# Working through a helical minibinder against UPF0102 protein E6H00_06215

The starting design is a 64-residue minibinder that lays its first helix across the target, UPF0102 protein E6H00_06215 from the Terrabacteria group. Every structure and binding effect described here is a computational prediction, not a measurement.

Target sequence: MPPGPARGAVGRHTSGHPASEGAPARRQRLGRLGEEAAVAVLRSRGYRILERNVRLRRGEVDVIAEEHGNLVFVEVKARRSEVYGTPAEAVGPRKQRALAALAAAYCSRRGLGERACRFDVVEVRLDRGGRPIRVDVLRDAFRP

Starting binder: MKFSKEVYIELISWVVIRIVYLKDELKEGGSDGFSPEQLEAMIELLEIMLRYLKEKRKKVEEEE

Folding the sequences together gives this model.
Amino acid sequence: MPPGPARGAVGRHTSGHPASEGAPARRQRLGRLGEEAAVAVLRSRGYRILERNVRLRRGEVDVIAEEHGNLVFVEVKARRSEVYGTPAEAVGPRKQRALAALAAAYCSRRGLGERACRFDVVEVRLDRGGRPIRVDVLRDAFRP
Amino acid sequence: MKFSKEVYIELISWVVIRIVYLKDELKEGGSDGFSPEQLEAMIELLEIMLRYLKEKRKKVEEEE
């Protein structure tokens, strides 16, 4: 019987290498910084921030804001800066429906009209250390 | 010097993002190359620059 396969790639010691345990806390901090940068840029562009991290029945939205009297629901997407830094990716159909349902519920609970429900996407680009270096605002990114 | 509205929008965005960045470094007790006092001074300068840039953007918007 030939010997087992070569183990020259033993760098694959384990998937759960203990040296990576700091990653969850760093990811959590990265999420907060990305959202803070998004909010700062939105404010600088005339948005008034009404609420953040809103969770309603089967949905969650990162930011609810007002711009020119319109109610805006904002999804914040944080991404690392890569060689393939493409434009902001579209929000998938299931997330679009969830945001639309959340917007309807939010307006109903507050007695607001449905007229001003606009959905924006903000993409935050992070450096290798997870700090924000660019924010792109895609106004009216989809219409459910 | 006079730039387009779009250039001012991008400069303002960069400045506010940098302020978020430096405030995080200050909250963490400083950075590799800067003391807390230096970070505070940098943030103050950027906030002054931010006001200036917003005024310039507004003027360009009025002139169209």
């Amino acid at each position: 019987m030939p010997p087992g396969p070569a183990r020259g790639a033993v760098g694959r010691h384990t998937s759960g290498h203990p040296a990576s345990e700091g990653a969850p806390a760093r990811r959590q901090r990265l999420g907060r910084l990305g959202e803070e940068a998004a909010v700062a840029v939105l404010r600088s562009r005339g948005y008034r921030i009404l609420e953040r991290n809103v969770r309603l029945r089967r949905g969650e939205v990162d930011v609810i804001a007002e711009e020119h009297g319109n109610l805006v629901f904002v999804e914040v997407k944080a991404r690392r800066s890569e060689v393939y830094g493409t434009p902001a990716e579209a929000v998938g159909p299931r997330k679009q429906r969830a945001l639309a349902a959340l917007a309807a519920a939010y307006c109903s609970r507050r007695g607001l009209g449905e007229r001003a429900c606009r959905f924006d996407v903000v993409e935050v680009r992070l450096d290798r250390g997870g700090r924000p270096i660019r924010v792109d605002v895609l106004r009216d990114a989809f219409r459910p | 010097m006079k730039f387009s509205k779009e250039v001012y929008i991008e400069l303002i965005s960069w400045v506010v993002i940098r302020i978020v960045y430096l405030k995080d470094e200050l909250k963490e007790g400083g950075s590799d190359g800067f003391s807390p006092e230096q970070l505070e001074a940098m943030i103050e300068l950027l906030e002054i620059m931010l006001r200036y840039l917003k005024e310039k953007r507004k003027k360009v918007e009025e002139e169209e």

In the middle of that helix, binder V16, I17 and V20 cover target E36, A37, A40 and V41, with I17 also reaching target residues 132 to 135. On one side, binder S13 hydrogen-bonds to target R45, and binder R57, from the second helix, to the backbone of target S44. On the other, binder Y21 rests against target R131, while binder D24 pairs with target R29 and R131.

All edits are to the binder. Each variant is compared with the parent sequence, meaning the best design up to that point.

## The middle of the first helix and its neighbors

As for I17W with V20R, the binder ends up with far worse predicted binding. In the parent, I17 fits between target V41 and residues 132 to 135, and V20 lies on target E36 and A37. The variant has no reliable pose, so its contacts are unknown. Both replacements are much larger and may crowd the surface.

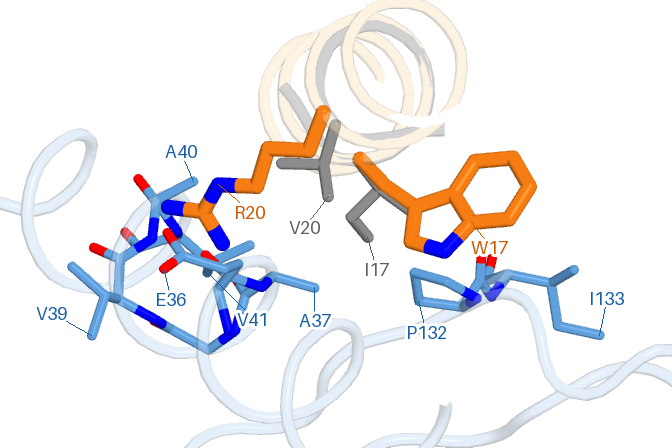
I17W and V20R overlaid on the parent's pose near target E36, A37, V41 and I133, with old side chains gray, new ones orange and target residues blue. Only one of the repeated predictions is pictured each time, with dashes for its possible hydrogen bonds; the text follows the consensus of the predictions, so the two can differ.

With Y21A and E25L, this binder is predicted to grip the target worse. A21 still touches target R131, and L25 leans on it where E25 only grazed it. Losing a broad aromatic ring, or an acid near that arginine, could outweigh the new contact.

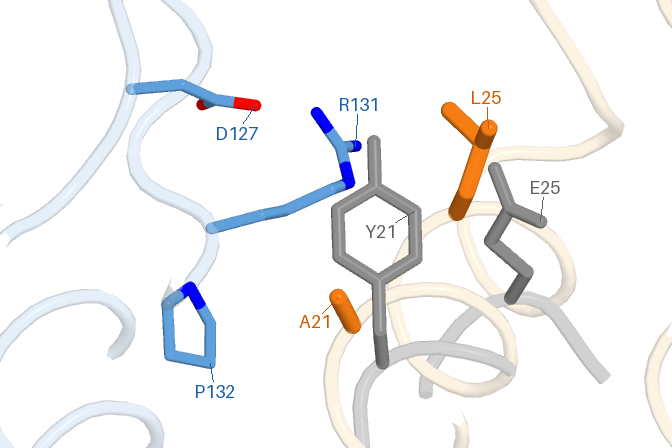
Y21A and E25L beside target D127, R131 and P132.

Here V16I with I17Y lowers predicted binding sharply, and the complex has no dependable pose. Binder V16 normally sits against target A40 and V41, next to I17. Both edits add bulk, and tyrosine also brings a hydroxyl to a largely nonpolar patch.

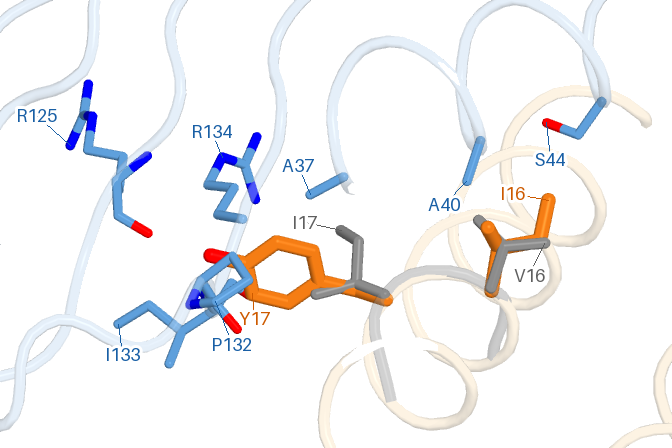
V16I and I17Y overlaid on the parent's pose near target A37, A40, P132 and I133.

The sequence containing E10Q and I17F is predicted to bind far more loosely, with no convincing placement. Binder E10 only brushes target R45 and R134, so I suspect the rigid ring replacing the well-packed I17, though removing a negative charge could contribute.

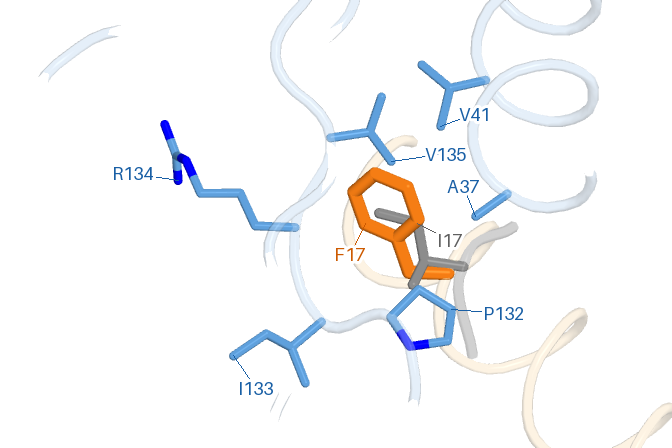
I17F overlaid on the parent's pose among target A37, V41 and residues 132 to 135.

## From target R45 across to R29

Honestly, the S13E plus E44F mutant looks like an improvement in predicted binding. Binder E13 keeps serine's contact with target V41 and turns the hydrogen bond to target R45 into a salt bridge. Binder position 44, on the second helix, has no steady target contact before or after. The salt bridge is the likelier explanation, but the pose also shifts and neither edit is tested alone. Both join the parent sequence.

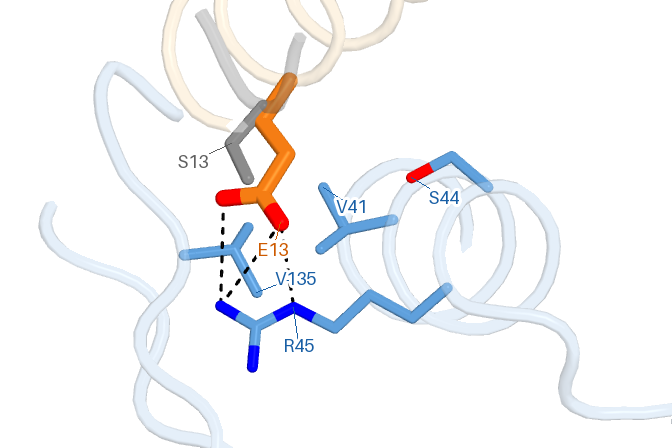
S13E beside target V41, S44 and R45.

As for V16E with I17M, the binder ends up far worse in predicted binding and lacks a trustworthy pose. Glutamate puts a charge where valine covered target A40 and V41, which is usually costly to bury. Methionine stays nonpolar but gives up isoleucine's compact, branched shape.

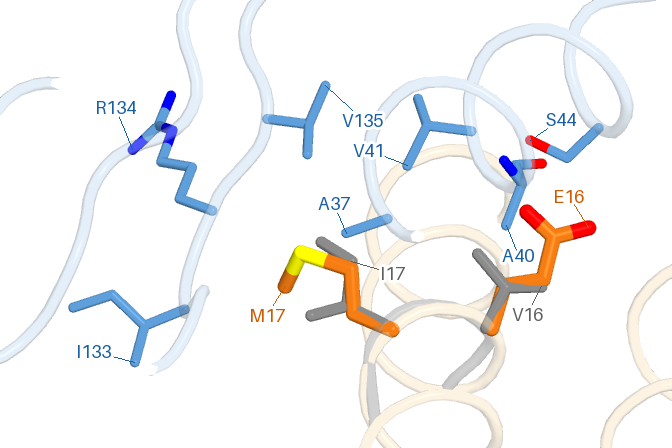
V16E and I17M overlaid on the parent's pose near target A40, V41, I133 and V135.

With D24S and I48K, this binder is predicted to grip the target better. In the parent, D24 forms a salt bridge with target R29 and touches target L33, whereas S24 simply hydrogen-bonds to R29. Binder position 48 makes no lasting target contact either way. The pose shifts, and these contacts don't explain the gain. Both edits carry forward.

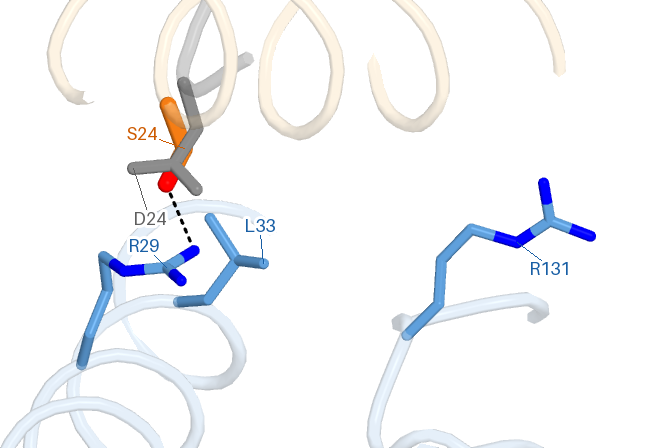
D24S near target R29, L33 and R131.

## Around target L33 and the R131 loop

Here V20N with Y21S lowers predicted binding drastically, leaving no credible pose. In the current parent, V20 covers target L33, E36 and A37, and Y21 lies against target R131. Small polar side chains probably strip away too much of that nonpolar packing.

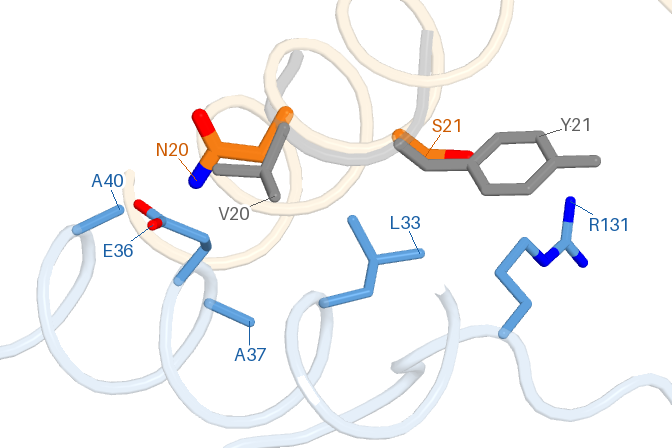
V20N and Y21S overlaid on the parent's pose near target L33, E36, A37 and R131.

The sequence containing V20R and S24L is expected to bind far more loosely, and its placement is uncertain. Leucine cannot reproduce serine's hydrogen bond to target R29. Arginine might seem a partner for target E36, but it is long and charged where valine also sits against target L33 and A37.

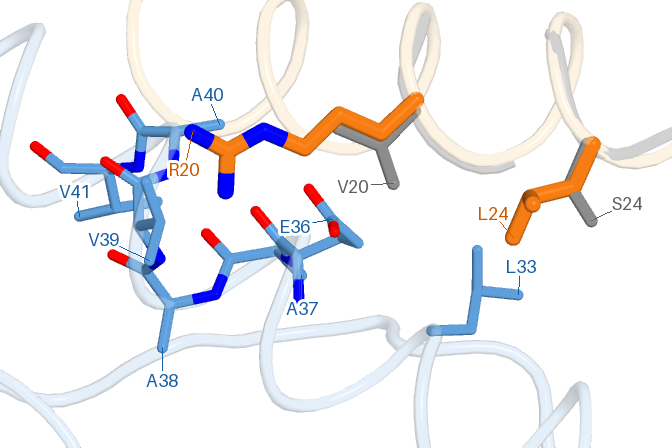
V20R and S24L overlaid on the parent's pose near target L33, E36 and A37.

Honestly, the I9Q plus Y21R mutant looks like a step forward in predicted binding. Binder I9 had no stable contact, while Q9 hydrogen-bonds to target S44. Binder R21 keeps tyrosine's contact with target R131, forms a salt bridge with target D127, and both touches target P132 and hydrogen-bonds to its backbone. The pose shifts, and the gain comes despite R21 sitting near the positive charge of R131. Either edit could be responsible, and both enter the parent.

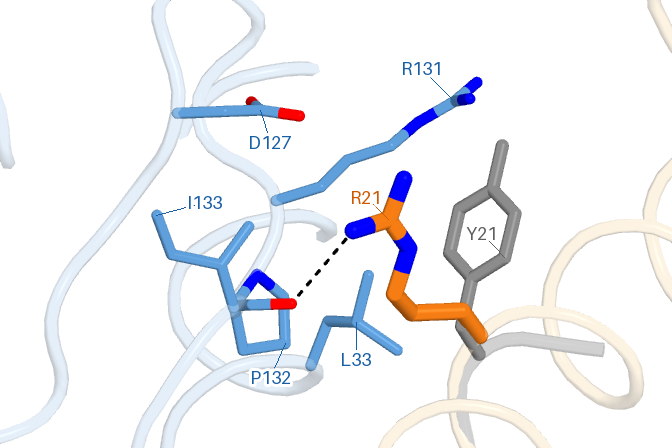
Y21R beside target D127, R131 and P132.

## The target's helix face and adjoining strand

As for E13L with R18Y, the binder ends up with much weaker predicted binding. L13 keeps target V41 and reaches target R134 and V135, but loses the salt bridge to target R45. Y18 gives up arginine's faint contact with target P132 and I133, and binder Q9 loses its bond to target S44. Extra nonpolar contact seems a poor trade for those polar links.

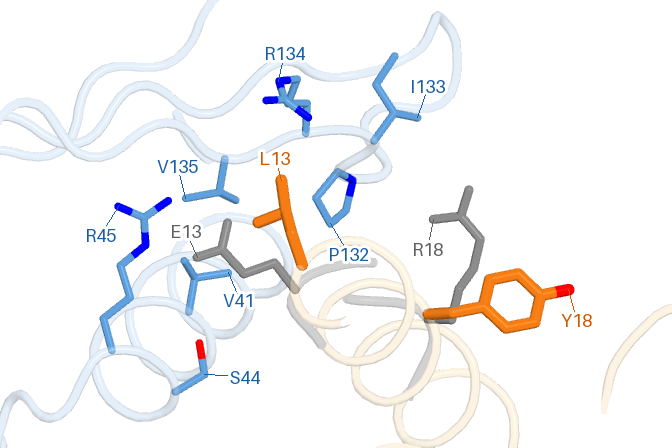
E13L and R18Y near target V41, R45 and residues 132 to 135.

With V16S and E25Q, this binder is predicted to grip the target far worse and finds no reliable pose. Serine offers less nonpolar surface to target A40 and V41. Binder E25 forms a salt bridge with target R131 in this parent, which neutral glutamine cannot preserve.

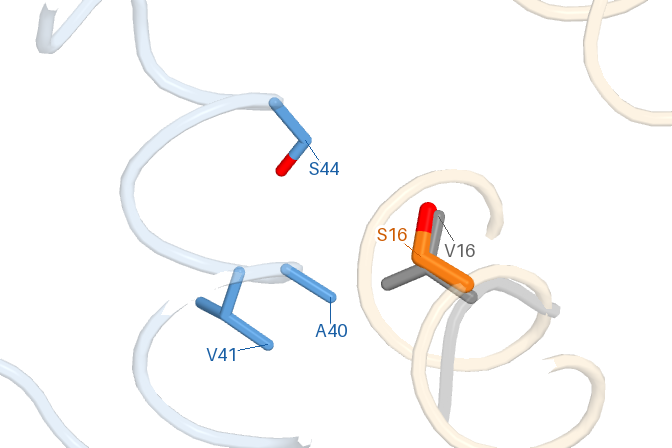
V16S overlaid on the parent's pose near target A40, V41 and S44.

Here Q9L with V16W lowers predicted binding steeply, with no well-defined complex. Leucine cannot make glutamine's hydrogen bond to target S44, and tryptophan may be too large to fit against target A40 and V41.

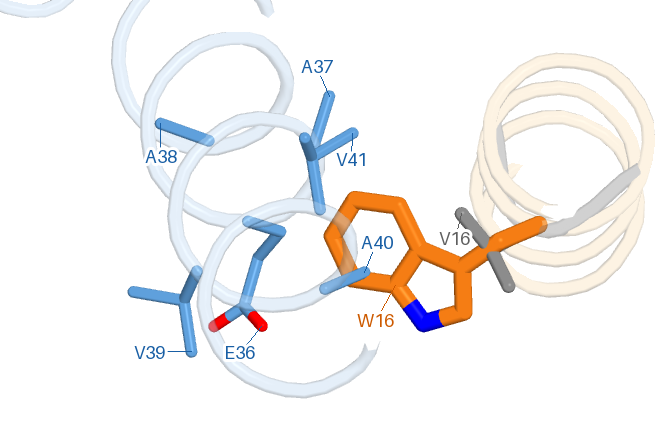
V16W overlaid on the parent's pose near target A37, A40 and V41.

The sequence containing Q9R and I17L is predicted to bind far more loosely. Binder R9 exchanges the hydrogen bond to target S44 for contact with target R45, bringing like charges together. L17 gains target A37 but loses P132, and binder E28 comes off target R29. Repulsion and altered packing may both matter.

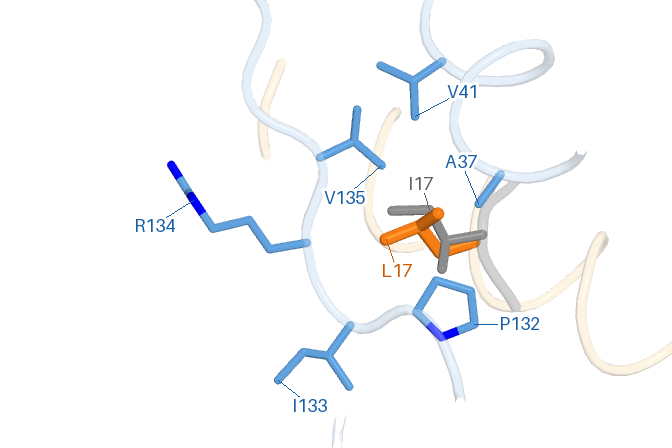
I17L among target A37, V41 and residues 132 to 135.

Honestly, the I17W plus R21M mutant looks like a big step backward in predicted binding. W17 picks up target A37 and loses R134, while M21 retains only target P132, without arginine's polar bonds. The pose shifts and binder V16 leaves target V41, suggesting that the large ring displaces the helix.

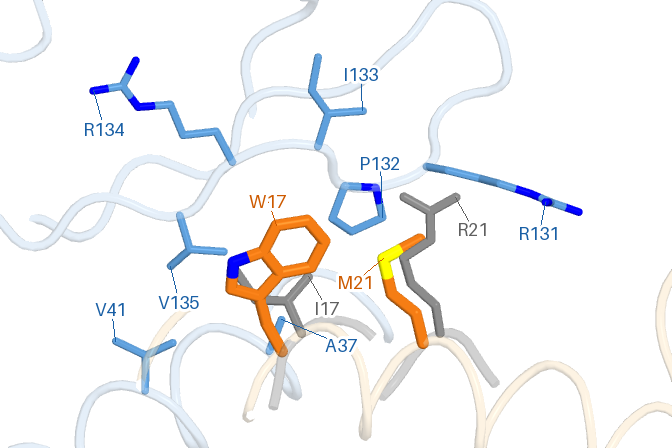
I17W and R21M near target A37, V41, R131 and P132.

As for I17L with R18I, the binder ends up binding worse in the prediction. L17 gains target A37 but loses V41 and P132, and I18 drops arginine's light touch on target P132 and I133. In the shifted pose, binder V16 also loses V41, and binder R21 its backbone bond to P132. Leucine matches isoleucine in size, so branching may matter at position 17.

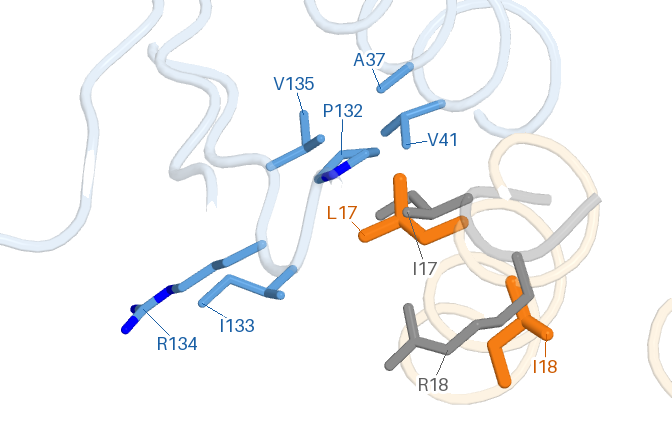
I17L and R18I near target V41, P132 and I133.

With R21M and E28A, this binder is predicted to grip the target about the same, so the parent stays. M21 lies against target R131 and P132, losing the D127 salt bridge and backbone hydrogen bond but also the nearby like charge. A28 no longer reaches target R29, and binder I17 loses target I133. Arginine's polar bonds therefore look dispensable here, which points toward W17 as the main problem in the I17W plus R21M variant.

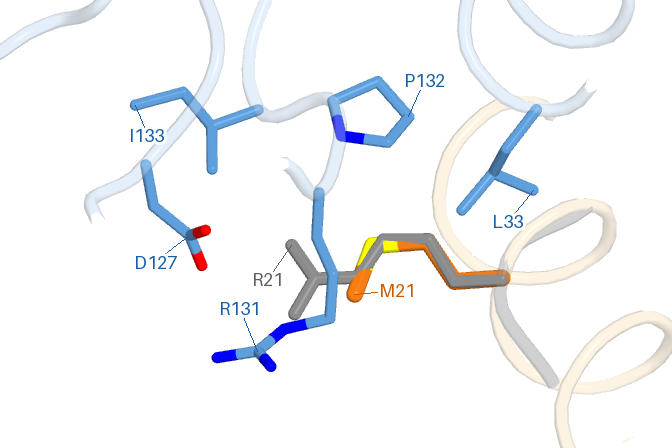
R21M beside target D127, R131 and P132.

## What this target wants

The best design overall carries I9Q, S13E, Y21R, D24S, E44F and I48K. It has a confidently modelled interface and far better predicted binding than the start.

Final binder: MKFSKEVYQELIEWVVIRIVRLKSELKEGGSDGFSPEQLEAMIFLLEKMLRYLKEKRKKVEEEE

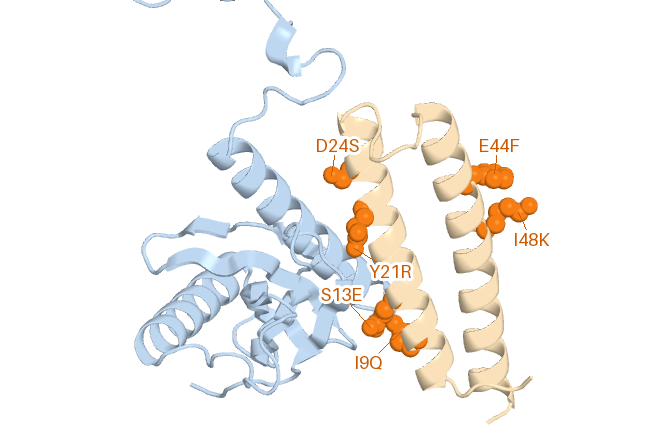
The final complex, with the target pale blue, the binder pale orange and side chains that differ from the start as orange spheres.

The predictions favor a compact, branched, nonpolar center: binder V16, I17 and V20 against target L33, E36, A37, A40, V41 and residues 132 to 135. Every variant that alters this trio fares worse, although each carries two edits, so individual blame remains an inference.

Around that center, they favor glutamine at binder position 9 for target S44, and glutamates at 13 and 25 for target R45 and R131. Binder R57 retains its bond to the target S44 backbone. Position 21 appears to suit a long side chain, arginine or methionine, lying along target R131 and P132, and position 24 accepts a small polar serine. Binder F44 and K48 arrive alongside interface edits and have no demonstrated role of their own.

The predictions argue against aromatic rings, charges or small polar groups in the central trio, and even against leucine at 17. They also discourage placing a positive charge beside target R45 or trading its acidic partner for a hydrophobic one.